# Designing a Binder for an Aromatic Strand Face Ringed by Lysine

How does a small protein hold on to a surface that is greasy in the middle and charged around the edge? Aromatic rings reward close, nonpolar packing. The lysines, arginine and asparagines around them ask for opposite charge or hydrogen bonds. A binder has to satisfy both kinds of neighbor at once, using side chains from only a few helices.

The target is a putative cold shock protein from Piroplasmida, a member of a family well known for binding nucleic acids. The binder is an 85-residue minibinder. Every verdict on binding here rests on a computed estimate of the interface, and the structures are computed too; nothing has been measured.

Target sequence: MTRLNGVCKWFNNKKGYGFITLENGEDVFVHQSEIYADGFRSLHENEKVELEVIMDNNRKKAIHVTGPNGTHVTGTNSHYGRNDNDKFNDGYNRY

Starting design: SDEDDDEEIEELLALIIEMIEAIKNKDKETFERTLREFARRVTGFSRDELVRRVREKAPRVPGVDPDQVEMILGTALDLIEEENQ

Backbone model:
């Protein structure tokens, strides 16, 4: 399993996709379904990520996208937290 | 004929290049708008035909990475197909 380092170029929350720039300068497509997030699956612009790249139907795409060392990504709602229950309330987006 | 199709392929290639620039400029609104225009213009081409024709012409465009063109073409076609489902 080959893990690559990348940086989120941009991500469209409404459409659920974006692009990650790999260390070699290539931009690779990412769909929200491949993002390892606590809550809403998104990426923040310039966020550092780890990923794998596969070829699917004539396109490269990112899979298994995580933060560094396999952590959850930060995403565009990093302040929202994880407060779907009342155990912690640190600015978490409950919607 | 092939020559009329060449003009359409060149116009499609210009849209692909515009999408590449939108990605580089972090301009997701322009990317989406250009993708919608691309979707309207690819009607009547098979995927395999488009890929072949773009592969032939992309190396002739100065300042453009043919591998990037091919990747964005594939991504655009996949996104269009997903929206039609």
């Amino acid at each position: 399993m080959t893990r690559l380092n990348g940086v989120c170029k941009w991500f469209n929350n409404k459409k659920g996709y974006g692009f990650i720039t790999l260390e070699n300068g290539e931009d690779v497509f990412v769909h929200q379904s491949e993002i390892y997030a606590d809550g809403f699956r998104s990426l923040h612009e310039n966020e550092k990520v780890e990923l794998e790249v596969i070829m699917d139907n004539n396109r490269k795409k990112a899979i298994h996208v995580t933060g560094p060392n396999g952590t959850h990504v930060t995403g565009t709602n990093s302040h929202y937290g994880r407060n779907d229950n009342d155990k912690f309330n640190d600015g978490y987006n409950r919607y | 004929s092939d020559e009329d199709d060449d003009e359409e392929i060149e116009e499609l290639l210009a849209l692909i290049i515009e999408m590449i620039e939108a990605i580089k400029n972090k301009d997701k609104e322009t990317f989406e708008r250009t993708l919608r225009e691309f979707a309207r213009r690819v009607t009547g081409f098979s995927r395999d035909e488009l890929v072949r024709r773009v592969r032939e012409k992309a190396p002739r465009v100065p300042g453009v990475d043919p591998d990037q063109v091919e990747m964005i073409l594939g991504t655009a076609l996949d996104l269009i197909e997903e929206e039609n489902q």

## The target's face and the first contacts

On the target, W10, Y17, F19 and F29 form the aromatic center, on strands. K9, K15, R59 and K60 supply positive charge around it, and N57 and N58 sit on a nearby loop. In the starting model, the binder's I23 on helix 1 and F31 on helix 2 pack against the aromatics, as do I72, T75 and L79 on helix 4. Around them, the binder's K26 pairs with the target's E45, D78 with R59, and E83 with K15.

## Helix 1 beside the aromatic center

Binder residue I23 packs on the target's F19 and D27. What does a change from I to M at position 23 do, swapping a branched side chain for a longer, flexible one? The variant comes out far ahead in the prediction and becomes the running best. M23 keeps both old contacts and adds packing on W10, along with a hydrogen bond from its own backbone to W10. Methionine's extra length probably helps it cover more of the aromatic surface.

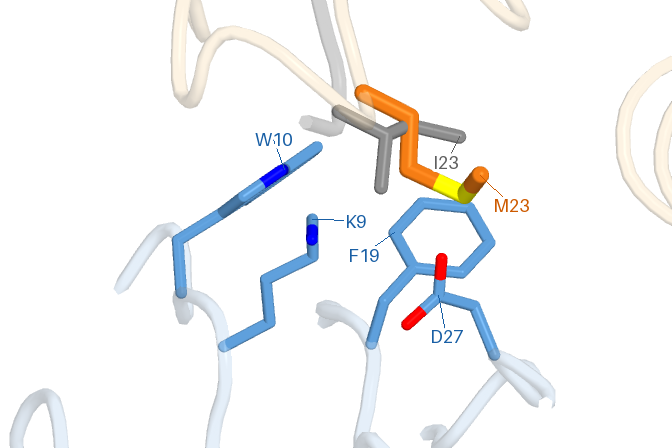
Close-up of I to M at position 23, with the old side chain in gray, the new one in orange and target residues K9, W10, F19 and D27 in blue. Dashes in these pictures mark polar contacts in a single prediction; some don't hold up in repeat predictions, and the text doesn't count them.

## Helix 2 and helix 4 together

The next variant makes four changes: K to P at position 28, E to R at 70, M to N at 71 and T to V at 75. K28, on helix 2, packs on the target's W10 and N12. On helix 4, E70 only grazes N58 and R59, M71 packs on F19, and T75 packs on F29. Does the set help? It is expected to be a stronger binder, by a plain margin, and becomes the running best. P28 still packs on W10, V75 still packs on F29, and the side chain of N71 now hydrogen-bonds to the backbone of K60. Polar N71 seems suited to that strand edge, but the four changes arrive together, so none can be given the credit.

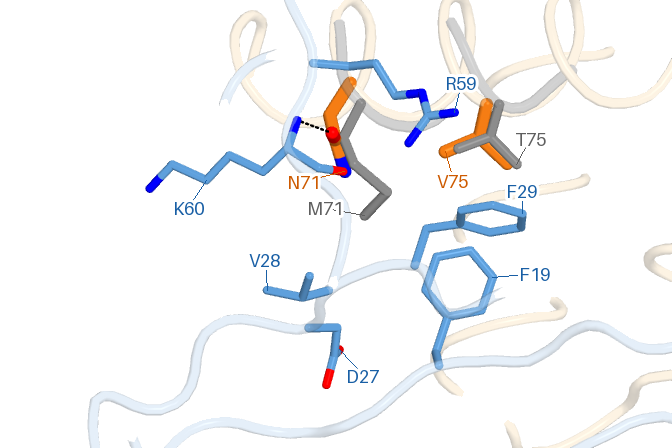
Close-up of M to N at position 71 and T to V at position 75, with target residues F19, D27, V28, F29, R59 and K60.

What about residues that make no steady contact with the target? One variant combines D to S at position 5 on helix 1, D to K at position 27 in the loop after it, and A to S at position 39 on helix 2. It is predicted to be tolerated, with no real shift either way, and the running best stays as it was. The new residues make no steady contact either, which fits the flat result.

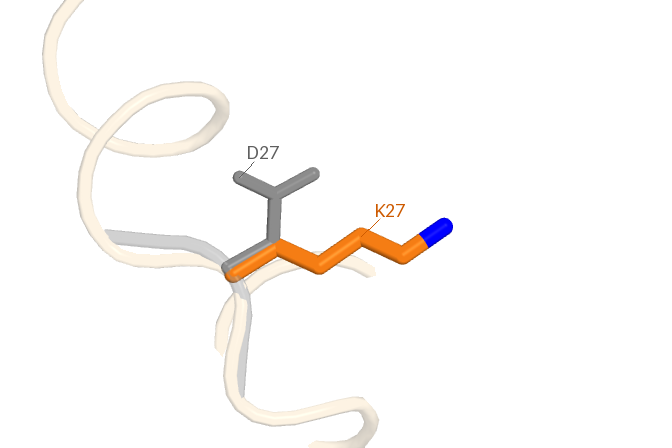
Close-up of D to K at position 27, where no target residue is close enough to be drawn.

Now consider four changes at contact positions: F to M at 31, R to Q at 47, I to V at 72 and D to N at 78. F31 packs on the target's W10, Y17 and F19; R47, on helix 3, packs on N57; I72 packs on F19; and D78 packs on R59 and forms a salt bridge with it. Can milder versions of these side chains do the same work? The variant is predicted to be damaging, and severely so, and it is not kept. The model no longer settles on a believable placement, so there are no new contacts to read. Losing the aromatic ring at 31 may matter, though the set does not isolate it.

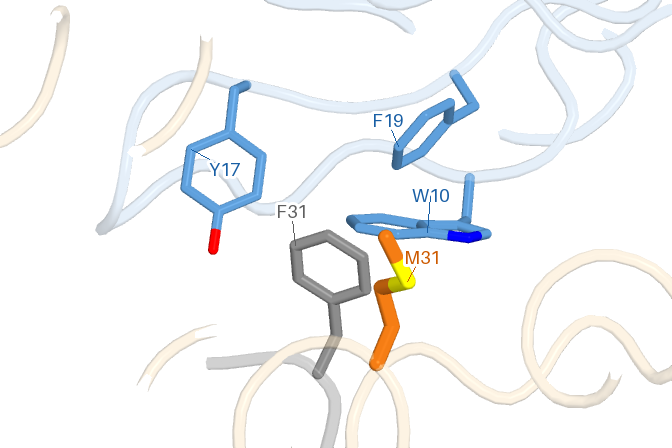
Close-up of F to M at position 31, with target residues W10, Y17 and F19.

## The lysine edge and the rim of helix 4

Near the end of helix 1, the binder's K24 lightly touches the target's K9. Does K to R at position 24 change anything? The variant comes out level with the running best, which stays in place. R24 gains a hydrogen bond from its backbone to K9, but the side chain's positive charge is unchanged, and that may be why so little moves.

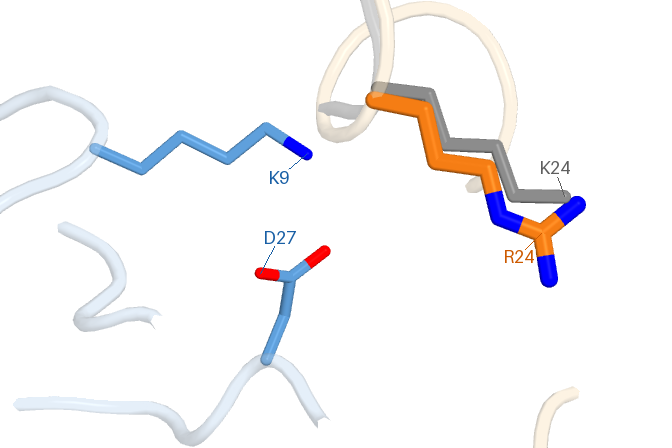
Close-up of K to R at position 24, with target residues K9 and D27.

V75 packs on the target's F29, with positively charged R59 close by. Would V to E at position 75, a single change, profit from that charge? It is expected to reduce affinity, by a plain margin, and is dropped. E75 does form a salt bridge with R59 and still packs on F29. Meanwhile, the binder's R47 loses its packing on N57 and D78 loses its packing on R59. The likely reason is that a charged group is a poor neighbor for an aromatic ring, and one salt bridge does not make up for it.

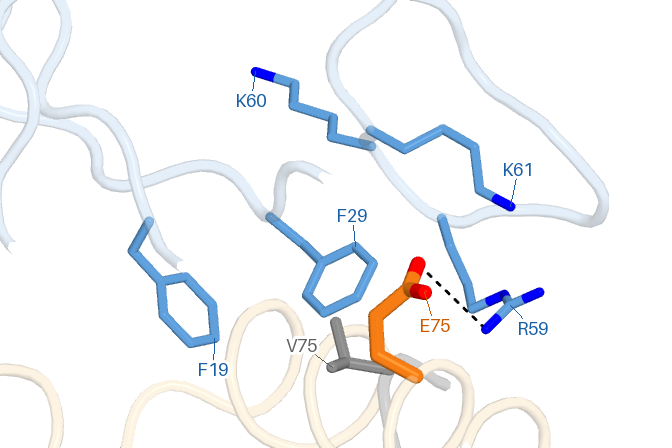
Close-up of V to E at position 75, with target residues F19, F29, R59, K60 and K61.

R70 sits on helix 4 and just reaches the target's N58. What if R becomes S at position 70, giving up both length and charge? The prediction barely stirs, and the running best stands. S70 touches N58 as lightly as R70 did, so this position probably carries little of the binding.

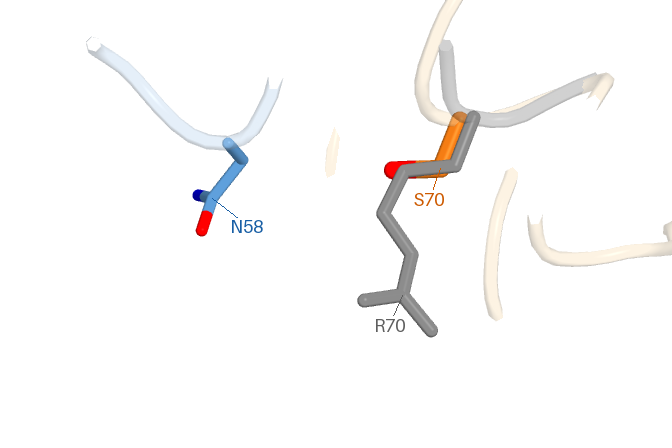
Close-up of R to S at position 70, with target residue N58.

Can helix 4 take larger aromatic groups? This variant pairs N to W at position 71 and V to Y at position 75 with E to T at position 82. N71 hydrogen-bonds to the backbone of the target's K60, V75 packs on F29, and E82 packs on H31 and hydrogen-bonds to it. The trio is expected to be a much weaker binder, and the running best holds. Contacts are not lacking: W71 reaches the backbone of N58 and packs on R59, while Y75 packs on F19, F29 and R59 and hydrogen-bonds to the backbone of K60. T82, however, has no steady contact. Perhaps the added bulk disturbs the fit, but the blame cannot be divided among the three.

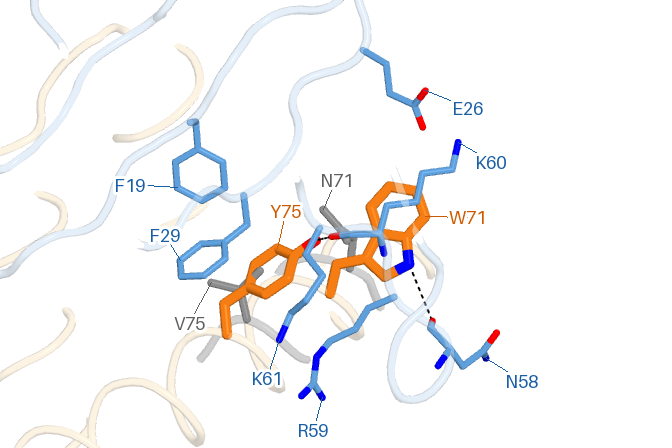
Close-up of V to Y at position 75 and N to W at position 71, with target residues F19, E26, F29, N58, R59, K60 and K61.

Next come F to Y at position 31, E to M at 32 and N to A at 71. F31 packs on the target's W10, Y17 and F19. E32 packs on K15, pairs with its charge, and hydrogen-bonds to Y17. N71 holds the backbone of K60. Does the interface survive all three? The variant falls far behind in the prediction and is set aside, with no reliable placement on the target. Tyrosine keeps the ring but adds a polar hydroxyl, which may sit badly among the aromatics; the other two changes could be just as responsible.

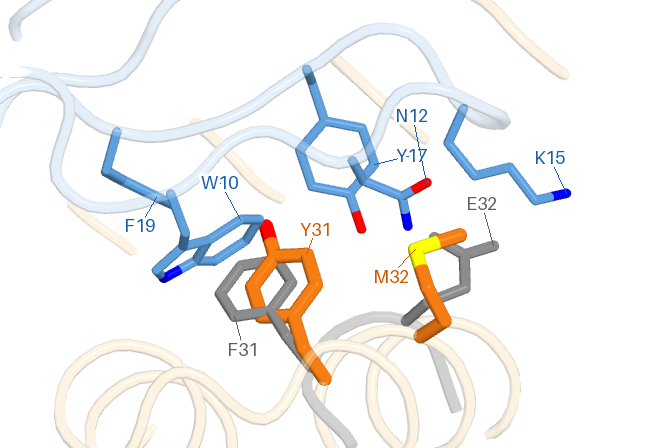
Close-up of F to Y at position 31 and E to M at position 32, the variant laid onto the earlier design's pose, with target residues W10, N12, K15, Y17 and F19.

## The first loop, helix 2 and the arginine contact

D to K at position 27 returns, now with E to D at position 29 on helix 2 and D to S at position 78 on helix 4. The binder's D27 and E29 make no steady contact, while D78 packs on the target's R59 and pairs with its charge. What follows when that salt bridge goes? The variant is predicted to be advantageous, by a plain margin, and becomes the running best. S78 still packs on R59, K27 lightly touches W10, and R47 now hydrogen-bonds to the backbone of N57. The salt bridge at 78 is evidently not essential in the model, but the contacts do not show which change brings the gain.

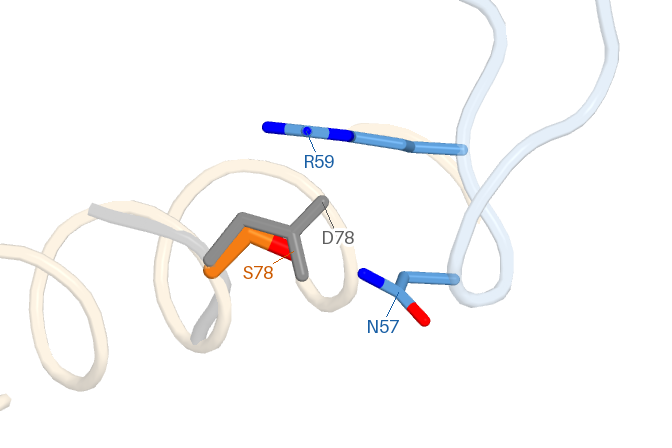
Close-up of D to S at position 78, with target residues N57 and R59.

Four changes follow: K to R at position 26, E to L at 32, I to V at 72 and E to Q at 82. K26 packs on the target's K9 and W10 and pairs with E45. E32 pairs with K15 and hydrogen-bonds to Y17, I72 packs on F19, and E82 merely brushes H31 and R59. How much does this cost? Nothing clear: the variant draws even with the running best, which remains. R26 keeps the salt bridge with E45 and adds a hydrogen bond to N46. L32 still packs on K15 and Y17, but V72 and Q82 lose steady contact. The gains at 26 may offset losses elsewhere, though the set cannot prove it.

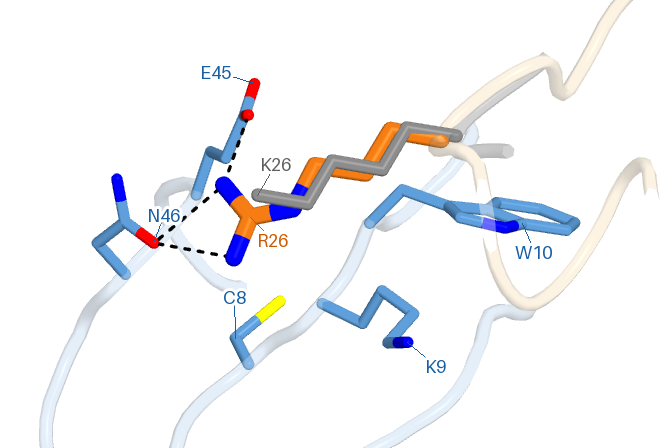
Close-up of K to R at position 26, with target residues C8, K9, W10, E45 and N46.

E82 alone comes next, still only brushing H31 and R59. Is E to M at position 82 worthwhile? The model sees no meaningful difference, and the change is not carried forward. M82 packs on H31 and E83 regains a salt bridge with K15, while S78 trades its packing on R59 for a hydrogen bond. Small exchanges like these probably cancel out.

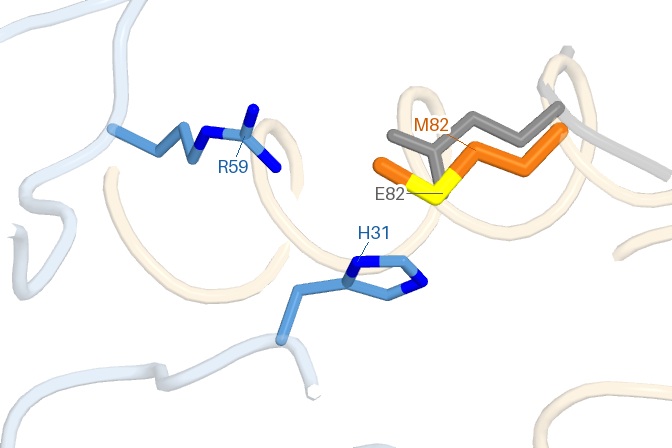
Close-up of E to M at position 82, with target residues H31 and R59.

What happens with A to I at position 22, E to V at 32 and L to E at 79? A22 grazes the target's W10, E32 pairs with K15 and hydrogen-bonds to Y17, and L79 packs on Y17 and F29. The variant is expected to reduce affinity heavily, and the running best is unchanged. V32 keeps only its packing on K15, and I22 has no steady contact. E79 gains a salt bridge with R59 while still packing on both aromatics. A charge placed against those rings is a plausible cause, but not an isolated one.

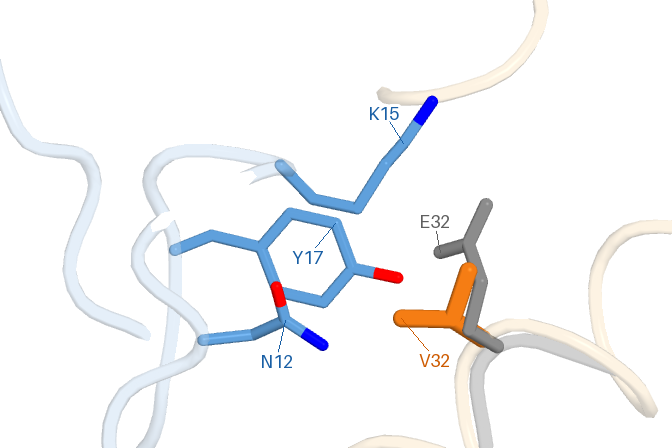
Close-up of E to V at position 32, with target residues N12, K15 and Y17.

## Both sides of the interface revisited

Another set touches three helices and a loop: M to S at position 23, K to Y at 27, F to Y at 31 and V to T at 51. M23 packs on the target's F19 and D27 and hydrogen-bonds to W10 through its backbone. F31 packs on W10, Y17 and F19, while K27 and V51 make only light contact, with W10 and N58. Can more polar groups hold the center? The variant is predicted to be badly damaging, and it is rejected. The model finds no dependable pose. Lost nonpolar surface at 23 and added polarity at 31 are both reasonable suspects.

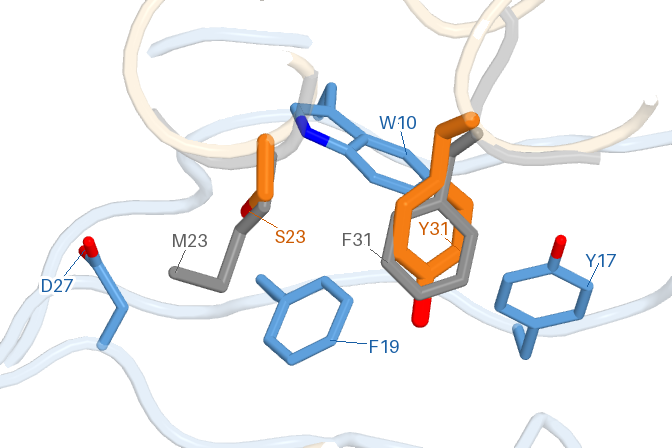
Close-up of M to S at position 23 and F to Y at position 31, the variant laid onto the earlier design's pose, with target residues W10, Y17, F19 and D27.

R70 still just touches N58. Does reversing its charge, R to E at position 70, matter? The prediction calls it a tie, so the running best keeps R. E70 touches N58 just as lightly, and because asparagine is uncharged, the sign of the charge may count for little here.

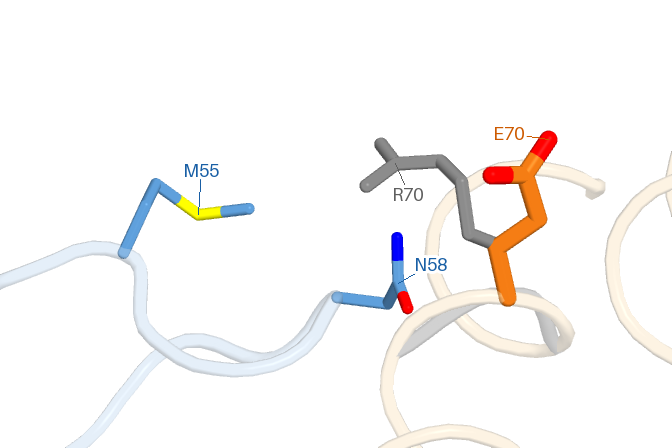
Close-up of R to E at position 70, with target residues M55 and N58.

How much do the outer charges contribute? One variant combines K to R at position 24, E to R at 37, E to A at 82 and E to A at 83. K24 lightly touches K9, E37 has no steady contact, E82 brushes H31 and R59, and E83 brushes K15. Together they are predicted to be tolerated, leaving the running best in place. R24 again gains its backbone hydrogen bond to K9, and the other three new residues make no steady contact. Since the old contacts were light, there was probably little to lose.

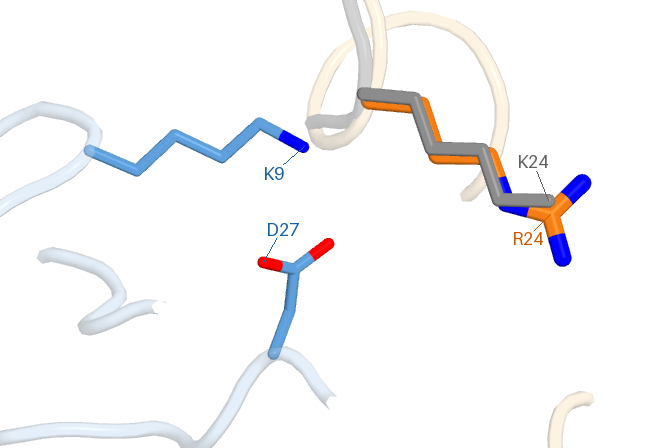
Close-up of K to R at position 24, with target residues K9 and D27.

Can the interface become greasier on one side and more charged on the other? This variant has P to L at position 28, L to K at 35, N to I at 71 and I to V at 72. P28 packs on the target's W10, L35 grazes Y17, N71 hydrogen-bonds to the backbone of K60, and I72 packs on F19. The variant comes out far behind in the prediction and is discarded, again without a trustworthy pose. Isoleucine cannot replace N71's side-chain hydrogen bond, which may contribute, but the four changes cannot be separated.

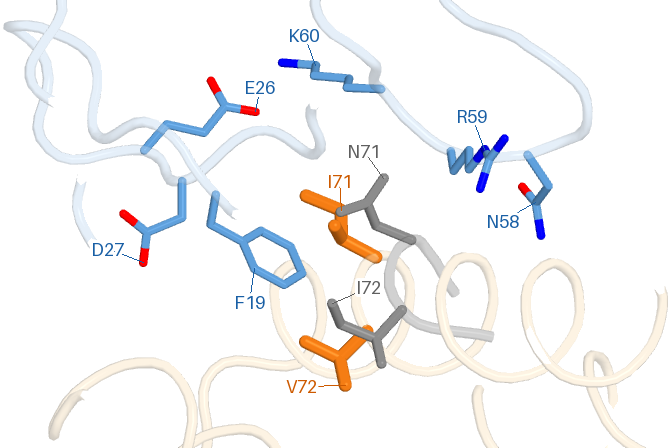
Close-up of N to I at position 71 and I to V at position 72, with target residues F19, E26, D27, N58, R59 and K60.

Finally, K to R at position 24 appears alone once more, now on the updated running best, where K24 still lightly touches K9. Does the newer background change the answer? It does not: the variant is level, and K24 stays. The backbone hydrogen bond to K9 forms again, with the same positive charge on the side chain, so a neutral result remains reasonable.

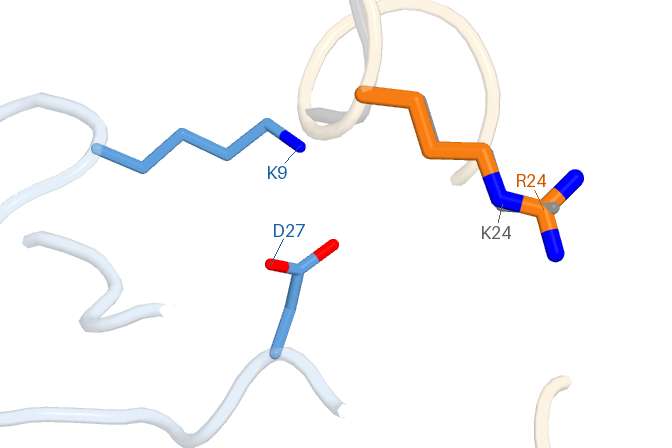
Close-up of K to R at position 24 on the later running best, with target residues K9 and D27.

The overall best is therefore the variant that brought in K27, D29 and S78, built on the earlier changes at 23, 28, 70, 71 and 75. It is predicted to be a far stronger binder than the starting design.

Final design: SDEDDDEEIEELLALIIEMIEAMKNKKPDTFERTLREFARRVTGFSRDELVRRVREKAPRVPGVDPDQVRNILGVALSLIEEENQ

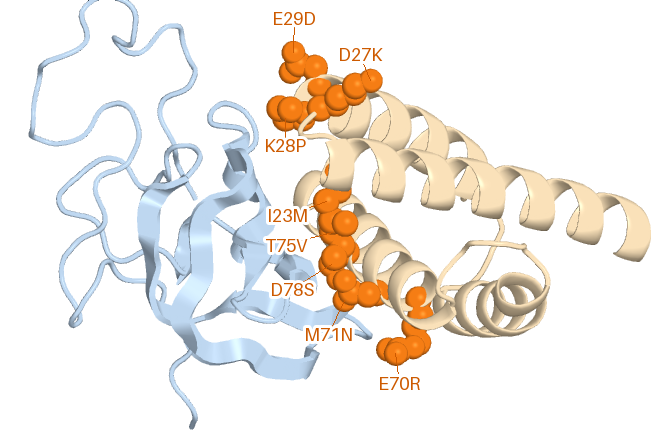
The whole final complex, with the target in pale blue, the binder in pale orange and the side chains that differ from the start shown as orange spheres.

## What this target wants from a binder

The predictions favor a nonpolar core set against W10, Y17, F19 and F29. Position 23 wants a long, flexible, nonpolar side chain: M beats I on its own, while S appears only in a failed set. Position 31 looks best as F, since every set that replaces it with M or Y fails badly, though never in isolation. Position 79 favors L, with the same caution. Position 75 suits compact V; E is worse on its own, and Y belongs to a failed trio. At 72, I packs on F19, but V is tolerated in one set, so the demand there is looser.

Around that core, polarity needs to be specific. N at 71 reaches the backbone of K60, and the sets that put W, A or I there all fall far behind. K or R at 26 can pair with E45. E at 32 pairs with K15, yet L is tolerated in one set, so that charge is helpful at most. S at 78 suffices beside R59. P at 28 packs on W10 in the best design, though its own share of the gain is unknown.

Positions 24, 70 and 82 have room to vary, since single changes there leave the prediction level. The main thing to avoid is buying a salt bridge with R59 by placing a negative charge against the aromatics: the change at 75 shows this directly, and the set containing E79 agrees. Extra contacts alone are no guarantee either, as the bulky W71 and Y75 set suggests. The predictions favor fitting the aromatic center first, then adding polar groups where the target's edge can meet them.